Variants of a minibinder against an anti-sigma factor

The target is the anti-RNA polymerase sigma 70 factor from Gammaproteobacteria.

Target sequence: MLERCRTAQERWGGVDKLIDRWLAERKKLVDHYIALRDLEDPDVDTQDLLNNFCSSLLDYASAGHFAVYEQLVRGAEEAGDERALALIRQVIPRIETITQFAVIFNDYYGVNHTRKLKVDVMHKRLLKLGGLLLERFELEDCLIEVLHTAYRNTPVTETME

Starting binder sequence: KVMTFEQVVALVKARAPDFPGDERAEIEQALVDYAKLKKQFNADPAKLSDNGKVILFYAYLIVYRAKNKILQ

Here is the predicted structure of the unmutated complex.
């Protein structure tokens, strides 16, 4: 009983905290996106806003790929949650494609570029990336919701008699 | 059927010799970069620079693309 209770709490409780920190990073990414999209202040350096956006983009995407998704797969496997595993299989390829666009955007506009900034071209690419990020967030929200629903529907009170 | 990325890495590492010369070299470098930078990321994500995260992403994508070619 204690081992089962501790194991479930360690696995799912740690994932909940990871997801909460990840969604806080998403909010930060969205705030930087909006600041860059709606730039009208002549005193604000566009490149500083680009750097902030690109850094938050890398932070959010890396936490997803290298922490959150791995924990979701492992948790679903340990729970025997075939519905969650099937959903993960459906959405990960699309998320990978969106990540490629995000990394390319960072290559064009991030801190190490030396190319002359064409603000109108950057703005068009930013709007396209914004739509892709919205799709990505919807896919990731589906993953989170399925796991939360599955976790709620298989409480520790389940009998093994 | 859903593979963890560690399982993907193991598959690609085993099948890397089957790829043509410069593609094989790219995959092998990506495997080295991924192993090193993922270890640093796991230890403390905040200490991995933005450039380190970019390299980790490119390594990840190269390995993932190789996996897709293997499974086609």
């Amino acid at each position: 009983m204690l081992e089962r209770c501790r194991t479930a709490q360690e696995r799912w409780g740690g994932v909940d905290k990871l997801i909460d920190r990840w969604l806080a990073e998403r909010k930060k990414l969205v705030d930087h996106y909006i600041a860059l999209r709606d730039l009208e202040d002549p005193d604000v350096d566009t490149q500083d806003l680009l750097n902030n956006f690109c850094s938050s983009l890398l932070d959010y995407a890396s936490a997803g790929h290298f922490a959150v998704y791995e924990q979701l797969v492992r948790g679903a496997e340990e729970a025997g949650d075939e519905r969650a595993l099937a959903l993960i299989r459906q959405v990960i390829p699309r998320i990978e494609t969106i990540t490629q666009f995000a990394v390319i955007f960072n290559d064009y506009y991030g801190v190490n570029h030396t190319r002359k900034l064409k603000v109108d071209v950057m703005h068009k690419r930013l709007l396209k990336l914004g739509g892709l990020l919205l799709e990505r967030f919807e896919l990731e929200d589906c993953l989170i919701e399925v796991l939360h629903t599955a976790y709620r529907n298989t409480p520790v009170t389940e009998t093994m008699e | 059927k859903v593979m963890t990325f560690e399982q993907v890495v193991a598959l690609v590492k085993a099948r890397a010799p089957d790829f043509p010369g410069d593609e094989r070299a790219e995959i092998e470098q990506a495997l080295v970069d991924y192993a090193k930078l993922k270890k640093q990321f796991n230890a403390d994500p905040a200490k991995l620079s933005d450039n380190g995260k970019v390299i980790l992403f490119y390594a990840y994508l190269i390995v993932y693309r190789a996996k897709n070619k293997i499974l086609q």

All structures and binding outcomes here are computed predictions, and none comes from an experiment.

What does F57S, in the binder's third helix, do to predicted affinity? It falls, and the parent sequence is kept. The binder's F57 rests against target residues L58, A61, S62, H65, F66, T99 and V103, whereas the serine mutant cannot be placed reliably on the target. A small polar side chain probably leaves this largely nonpolar patch unfilled.

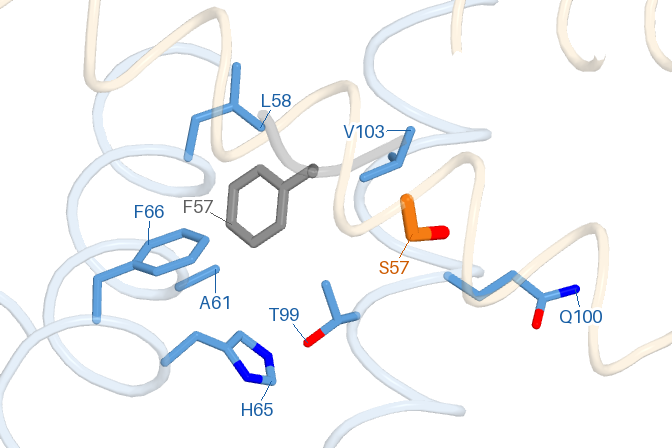
F57S is shown near target residues A61, F66 and V103, with the old side chain gray, the new one orange and the target's residues blue. Dashes in these pictures mark polar contacts in a single prediction; only those that persist from model to model count as bonds in the text.

How does F57L fare at the same position? This mutant ranks far better and becomes the parent sequence. L57 touches only A61, F66 and V103 of the target, while the binder's L61 gains a contact with target T99. Leucine may fit the patch more comfortably than the bulky ring while keeping it covered with hydrocarbon.

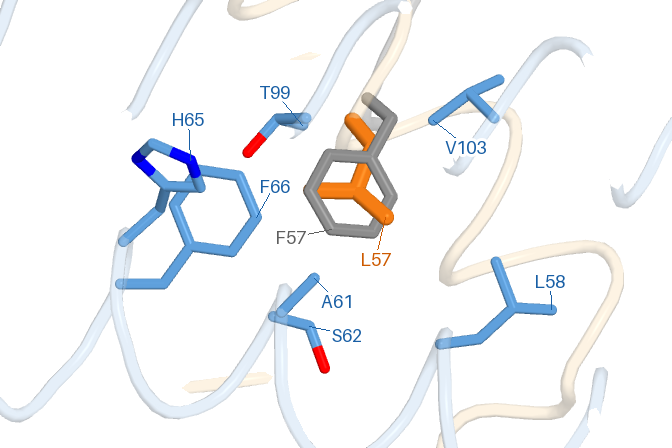
F57L is shown among target residues including A61, H65, F66 and V103.

Does V63I, further along the third helix, make a difference? Predicted affinity stays about level, and the edit is not kept. Neither valine nor isoleucine makes lasting contact with the target here, which likely explains why the extra carbon matters so little.

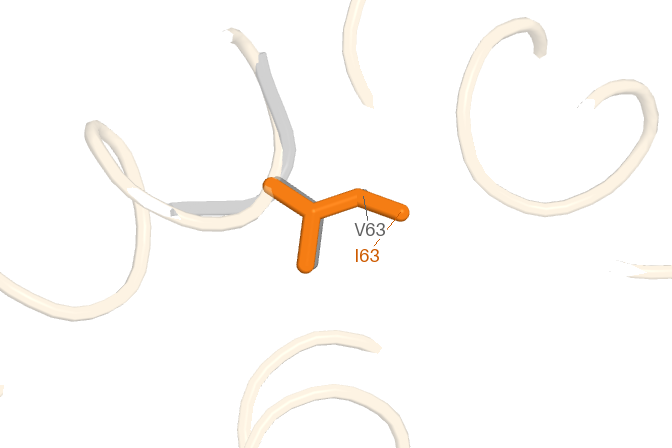
V63I is shown with no target residue near enough to be drawn.

What follows when L57E puts a charge at binder position 57? The mutant is expected to be a far weaker binder, so leucine stays. Glutamate still touches target A61 and forms hydrogen bonds to target S62 and H65, but it gives up the packing against target F66 and V103. The salt bridge from binder K38 to target E70 also disappears. The new bonds apparently cannot repay the cost of burying a charge in nonpolar surroundings.

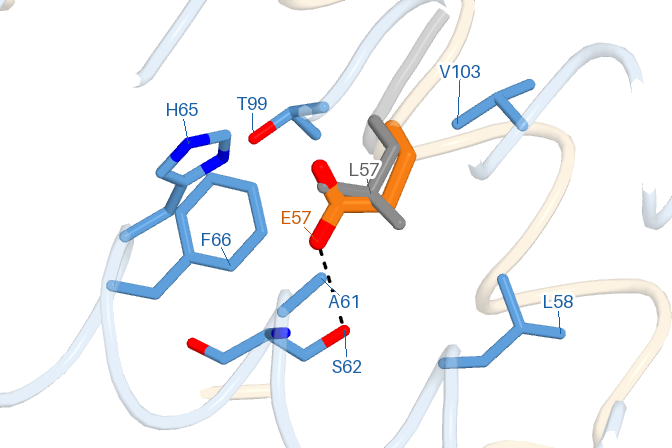
L57E is shown with target residues including A61, S62, H65 and F66.

How does Y60M, also in the third helix, compare with the parent sequence? It underperforms in silico and is set aside. Methionine lies against target H65 and F66 as tyrosine does, but lacks the tyrosine's hydrogen bond to H65, and binder L61 loses touch with target T99. The ring and its hydroxyl seem to supply something that a flexible nonpolar chain does not.

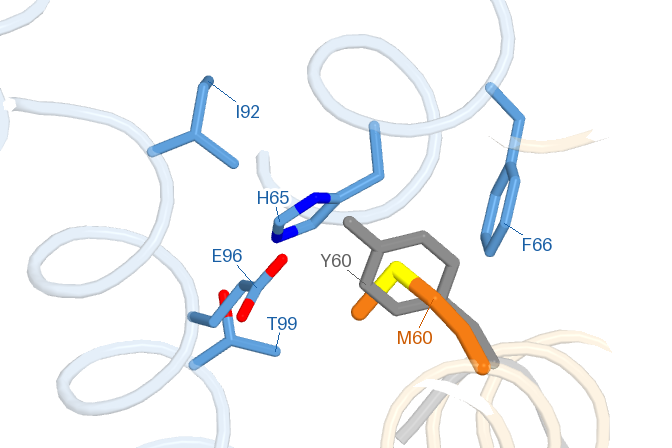
Y60M is shown near target H65, F66 and E96.

What is the effect of F41D in the binder's second helix? Predicted affinity falls steeply, and F41 is retained. The phenylalanine sits against target S62 and F66, and with aspartate in its place no dependable bound arrangement emerges. A short, charged side chain is presumably a poor partner for the target's aromatic ring.

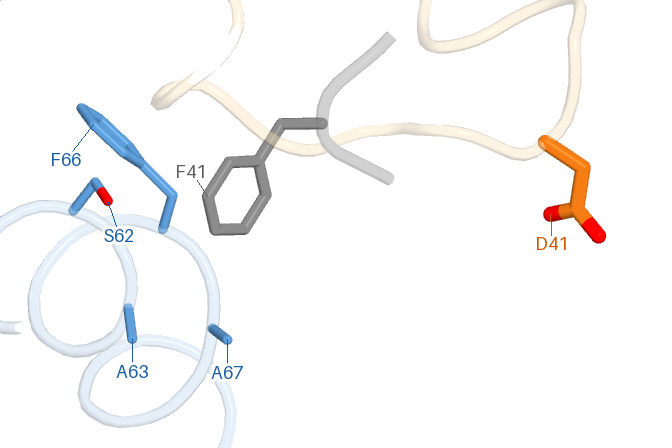
F41D, laid onto the parent sequence's pose, is shown near target S62, A63, F66 and A67.

Where does L61S, in the third helix, rank? It ranks far worse and is dropped. The binder's L61 packs against target T99 and Q100, whereas serine makes hydrogen bonds to target E96 and Q100. Elsewhere, binder Y34 parts from target F66, and binder K53 shifts from target L58 to S62. This suggests that the leucine's nonpolar bulk helps seat the helix.

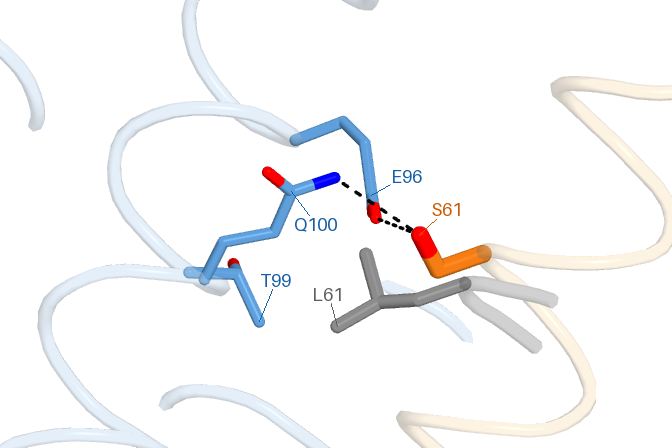
L61S is shown beside target E96, T99 and Q100.

And how does L61Q, with its longer polar side chain, perform? It underperforms the parent sequence in silico by a wide margin, so L61 remains. Glutamine keeps the contact with target Q100 but not with T99, and binder K53 again moves from target L58 to S62. Taken together, the serine and glutamine mutants point to a need for nonpolar character that length alone does not meet.

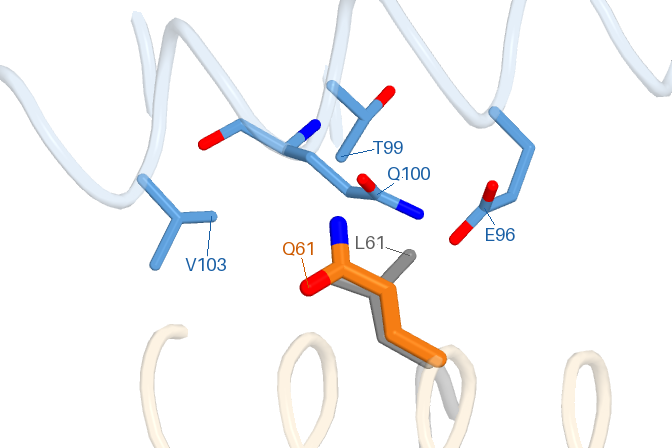
L61Q is shown with target E96, T99, Q100 and V103.

What comes of D50V, early in the third helix? A much weaker binder is expected, and the edit is discarded. The binder's D50 lies close to the like charge of target D59, but it also hydrogen-bonds to target S55 and packs against S55 and L58. Valine only grazes those two residues, and binder K53 loses its contact with target L58. These losses seem to outweigh any relief from charge repulsion.

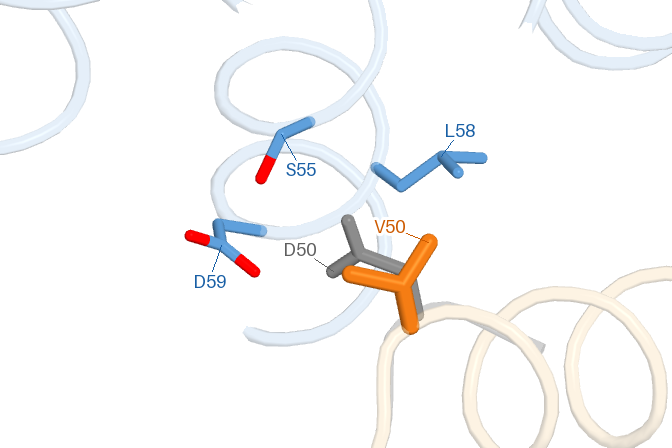
D50V is shown next to target S55, L58 and D59.

Does T4N, in the loop near the binder's N-terminus, move the ranking? The mutant ranks about the same, leaving the parent sequence in place. Threonine just brushes target V73 and E77, and asparagine has no persistent contact, so there is probably little to lose at this edge of the interface.

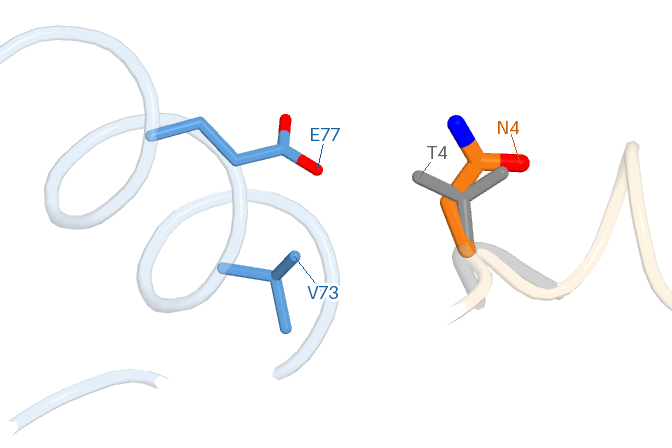
T4N is shown with target V73 and E77.

What happens when D50M brings a longer, flexible side chain to binder position 50? Predicted affinity falls sharply, and aspartate stays. Methionine does pack against target S55 and L58, but the hydrogen bond to S55 is gone, as is the contact between binder K53 and target L58. Valine shares both losses, which suggests that packing cannot stand in for the aspartate's polar anchor.

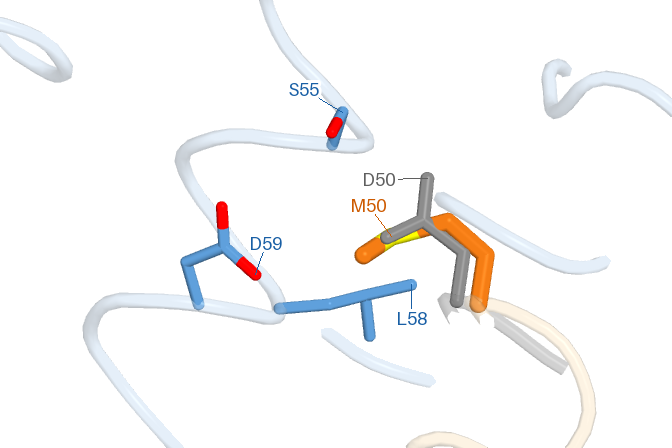
D50M is shown near target S55, L58 and D59.

How does the second helix respond to F41I? The mutant ranks far worse and is not carried forward. Although isoleucine is nonpolar, the modelled complex is too uncertain for its contacts to be read. Since aspartate also fares badly, the packing against target S62 and F66 appears to depend on the size or flat shape of the phenylalanine ring.

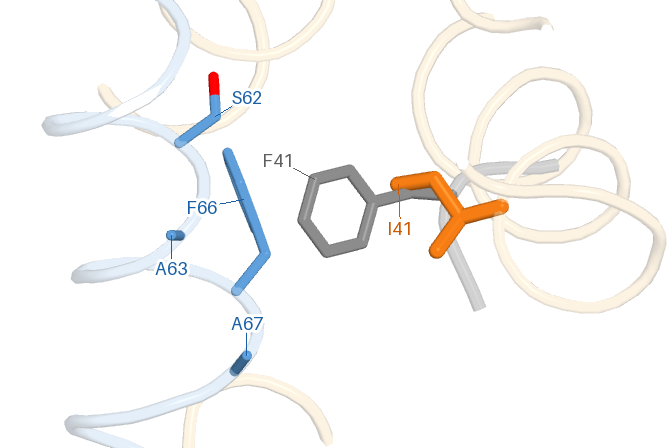
F41I is shown with target S62, A63, F66 and A67.

What does Y58K, in the binder's third helix, bring? Predicted affinity rises, and this mutant, which also carries F57L, becomes the parent sequence. Tyrosine packs against target V103 and D107 and hydrogen-bonds to the latter. Lysine keeps the V103 contact and forms a salt bridge with D107. It plausibly suits this spot because its hydrocarbon stem can lie on the valine while its charged tip meets the acid.

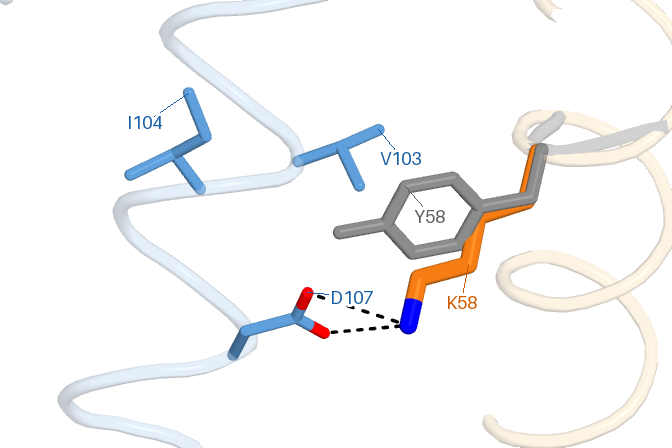
Y58K is shown beside target V103, I104 and D107.

How does V54S, a helical turn earlier, compare? It performs about equally in silico, and valine is retained. Either side chain touches target L58. In the mutant, binder Y60 gains packing and a hydrogen bond with target E96, while binder K53 and Y64 lose their contacts with target L58 and I92, respectively. The gains and losses may roughly cancel.

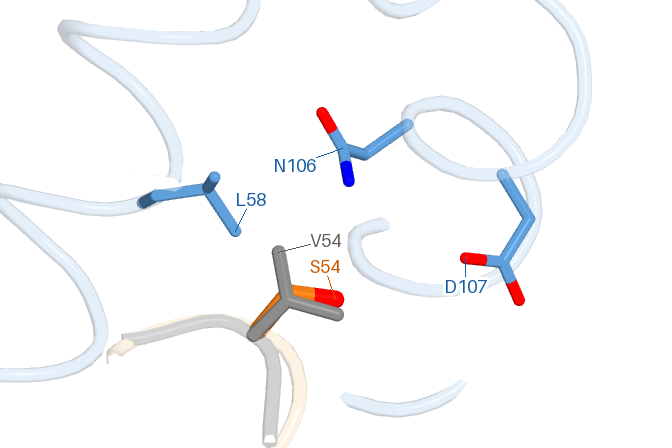
V54S is shown with target L58, N106 and D107.

What is the result of Y64S, later in the third helix? The mutant outperforms the parent sequence in silico and replaces it. Tyrosine lies against target I92 and E96, and serine trades that packing for a hydrogen bond to E96. Binder Y60 also gains packing and a hydrogen bond with the same glutamate. The smaller residue may let both hydroxyls reach the acid, although the Y60 contacts alone need not explain the gain, since they also appear with V54S.

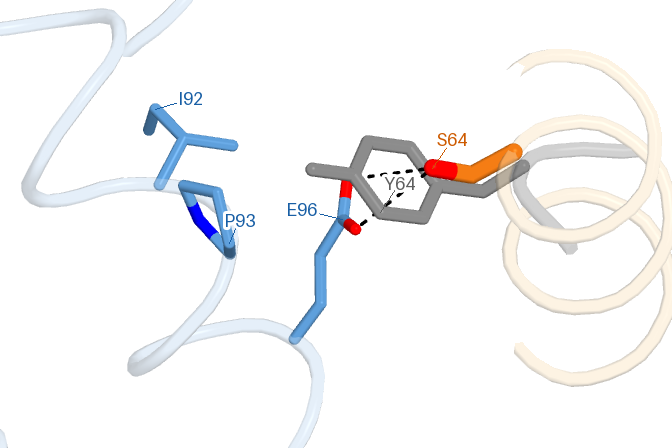
Y64S is shown near target I92, P93 and E96.

Does removing a hydroxyl with Y34F, in the second helix, alter predicted affinity? It is essentially unchanged, and tyrosine stays. Both rings rest on target F66, so the hydroxyl appears to contribute little.

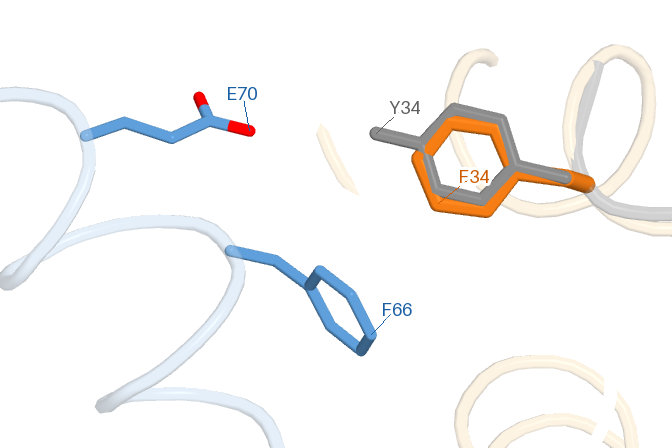
Y34F is shown with target F66 and E70.

The best design overall is F57L+Y58K+Y64S. It is expected to be a far stronger binder than the starting sequence, and its interface is predicted with confidence.

Final binder sequence: KVMTFEQVVALVKARAPDFPGDERAEIEQALVDYAKLKKQFNADPAKLSDNGKVILLKAYLIVSRAKNKILQ

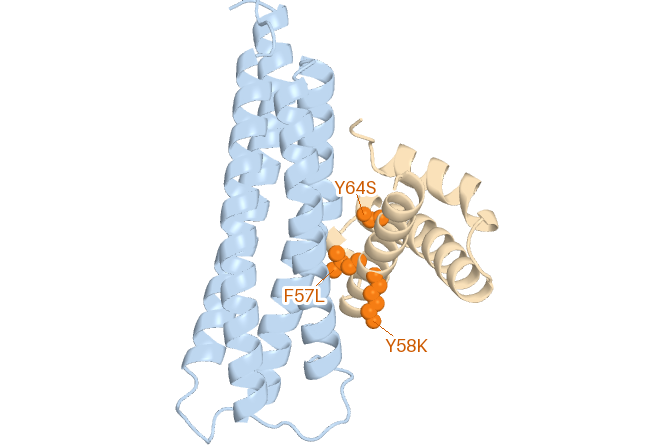
The whole final complex is shown with the target pale blue, the binder pale orange and the side chains changed by F57L+Y58K+Y64S as orange spheres.

Against this target, the predictions favor a nonpolar core flanked by well-matched polar contacts, carried mainly by the binder's third helix with support from the second. In the core they favor leucine at binder position 57, against target A61, F66 and V103, and leucine at 61, against target T99 and Q100. Aromatic rings are preferred at binder positions 41 and 60, around target F66, and either tyrosine or phenylalanine serves at 34. The favored polar partners are aspartate at binder position 50 for target S55, lysine at 58 for target D107, and serine at 64 for target E96. Binder K38 and K53 add modelled salt bridges to target E70 and D59, though no mutant tests them directly.

The predictions disfavor polar or charged replacements for the core leucines, a bulky phenylalanine at 57, loss of the ring at 41 or 60, and nonpolar replacements at 50. The edits tried at binder positions 4, 54 and 63 make little difference. Extra hydrogen bonds are not favored when they come at the price of nonpolar packing in the core.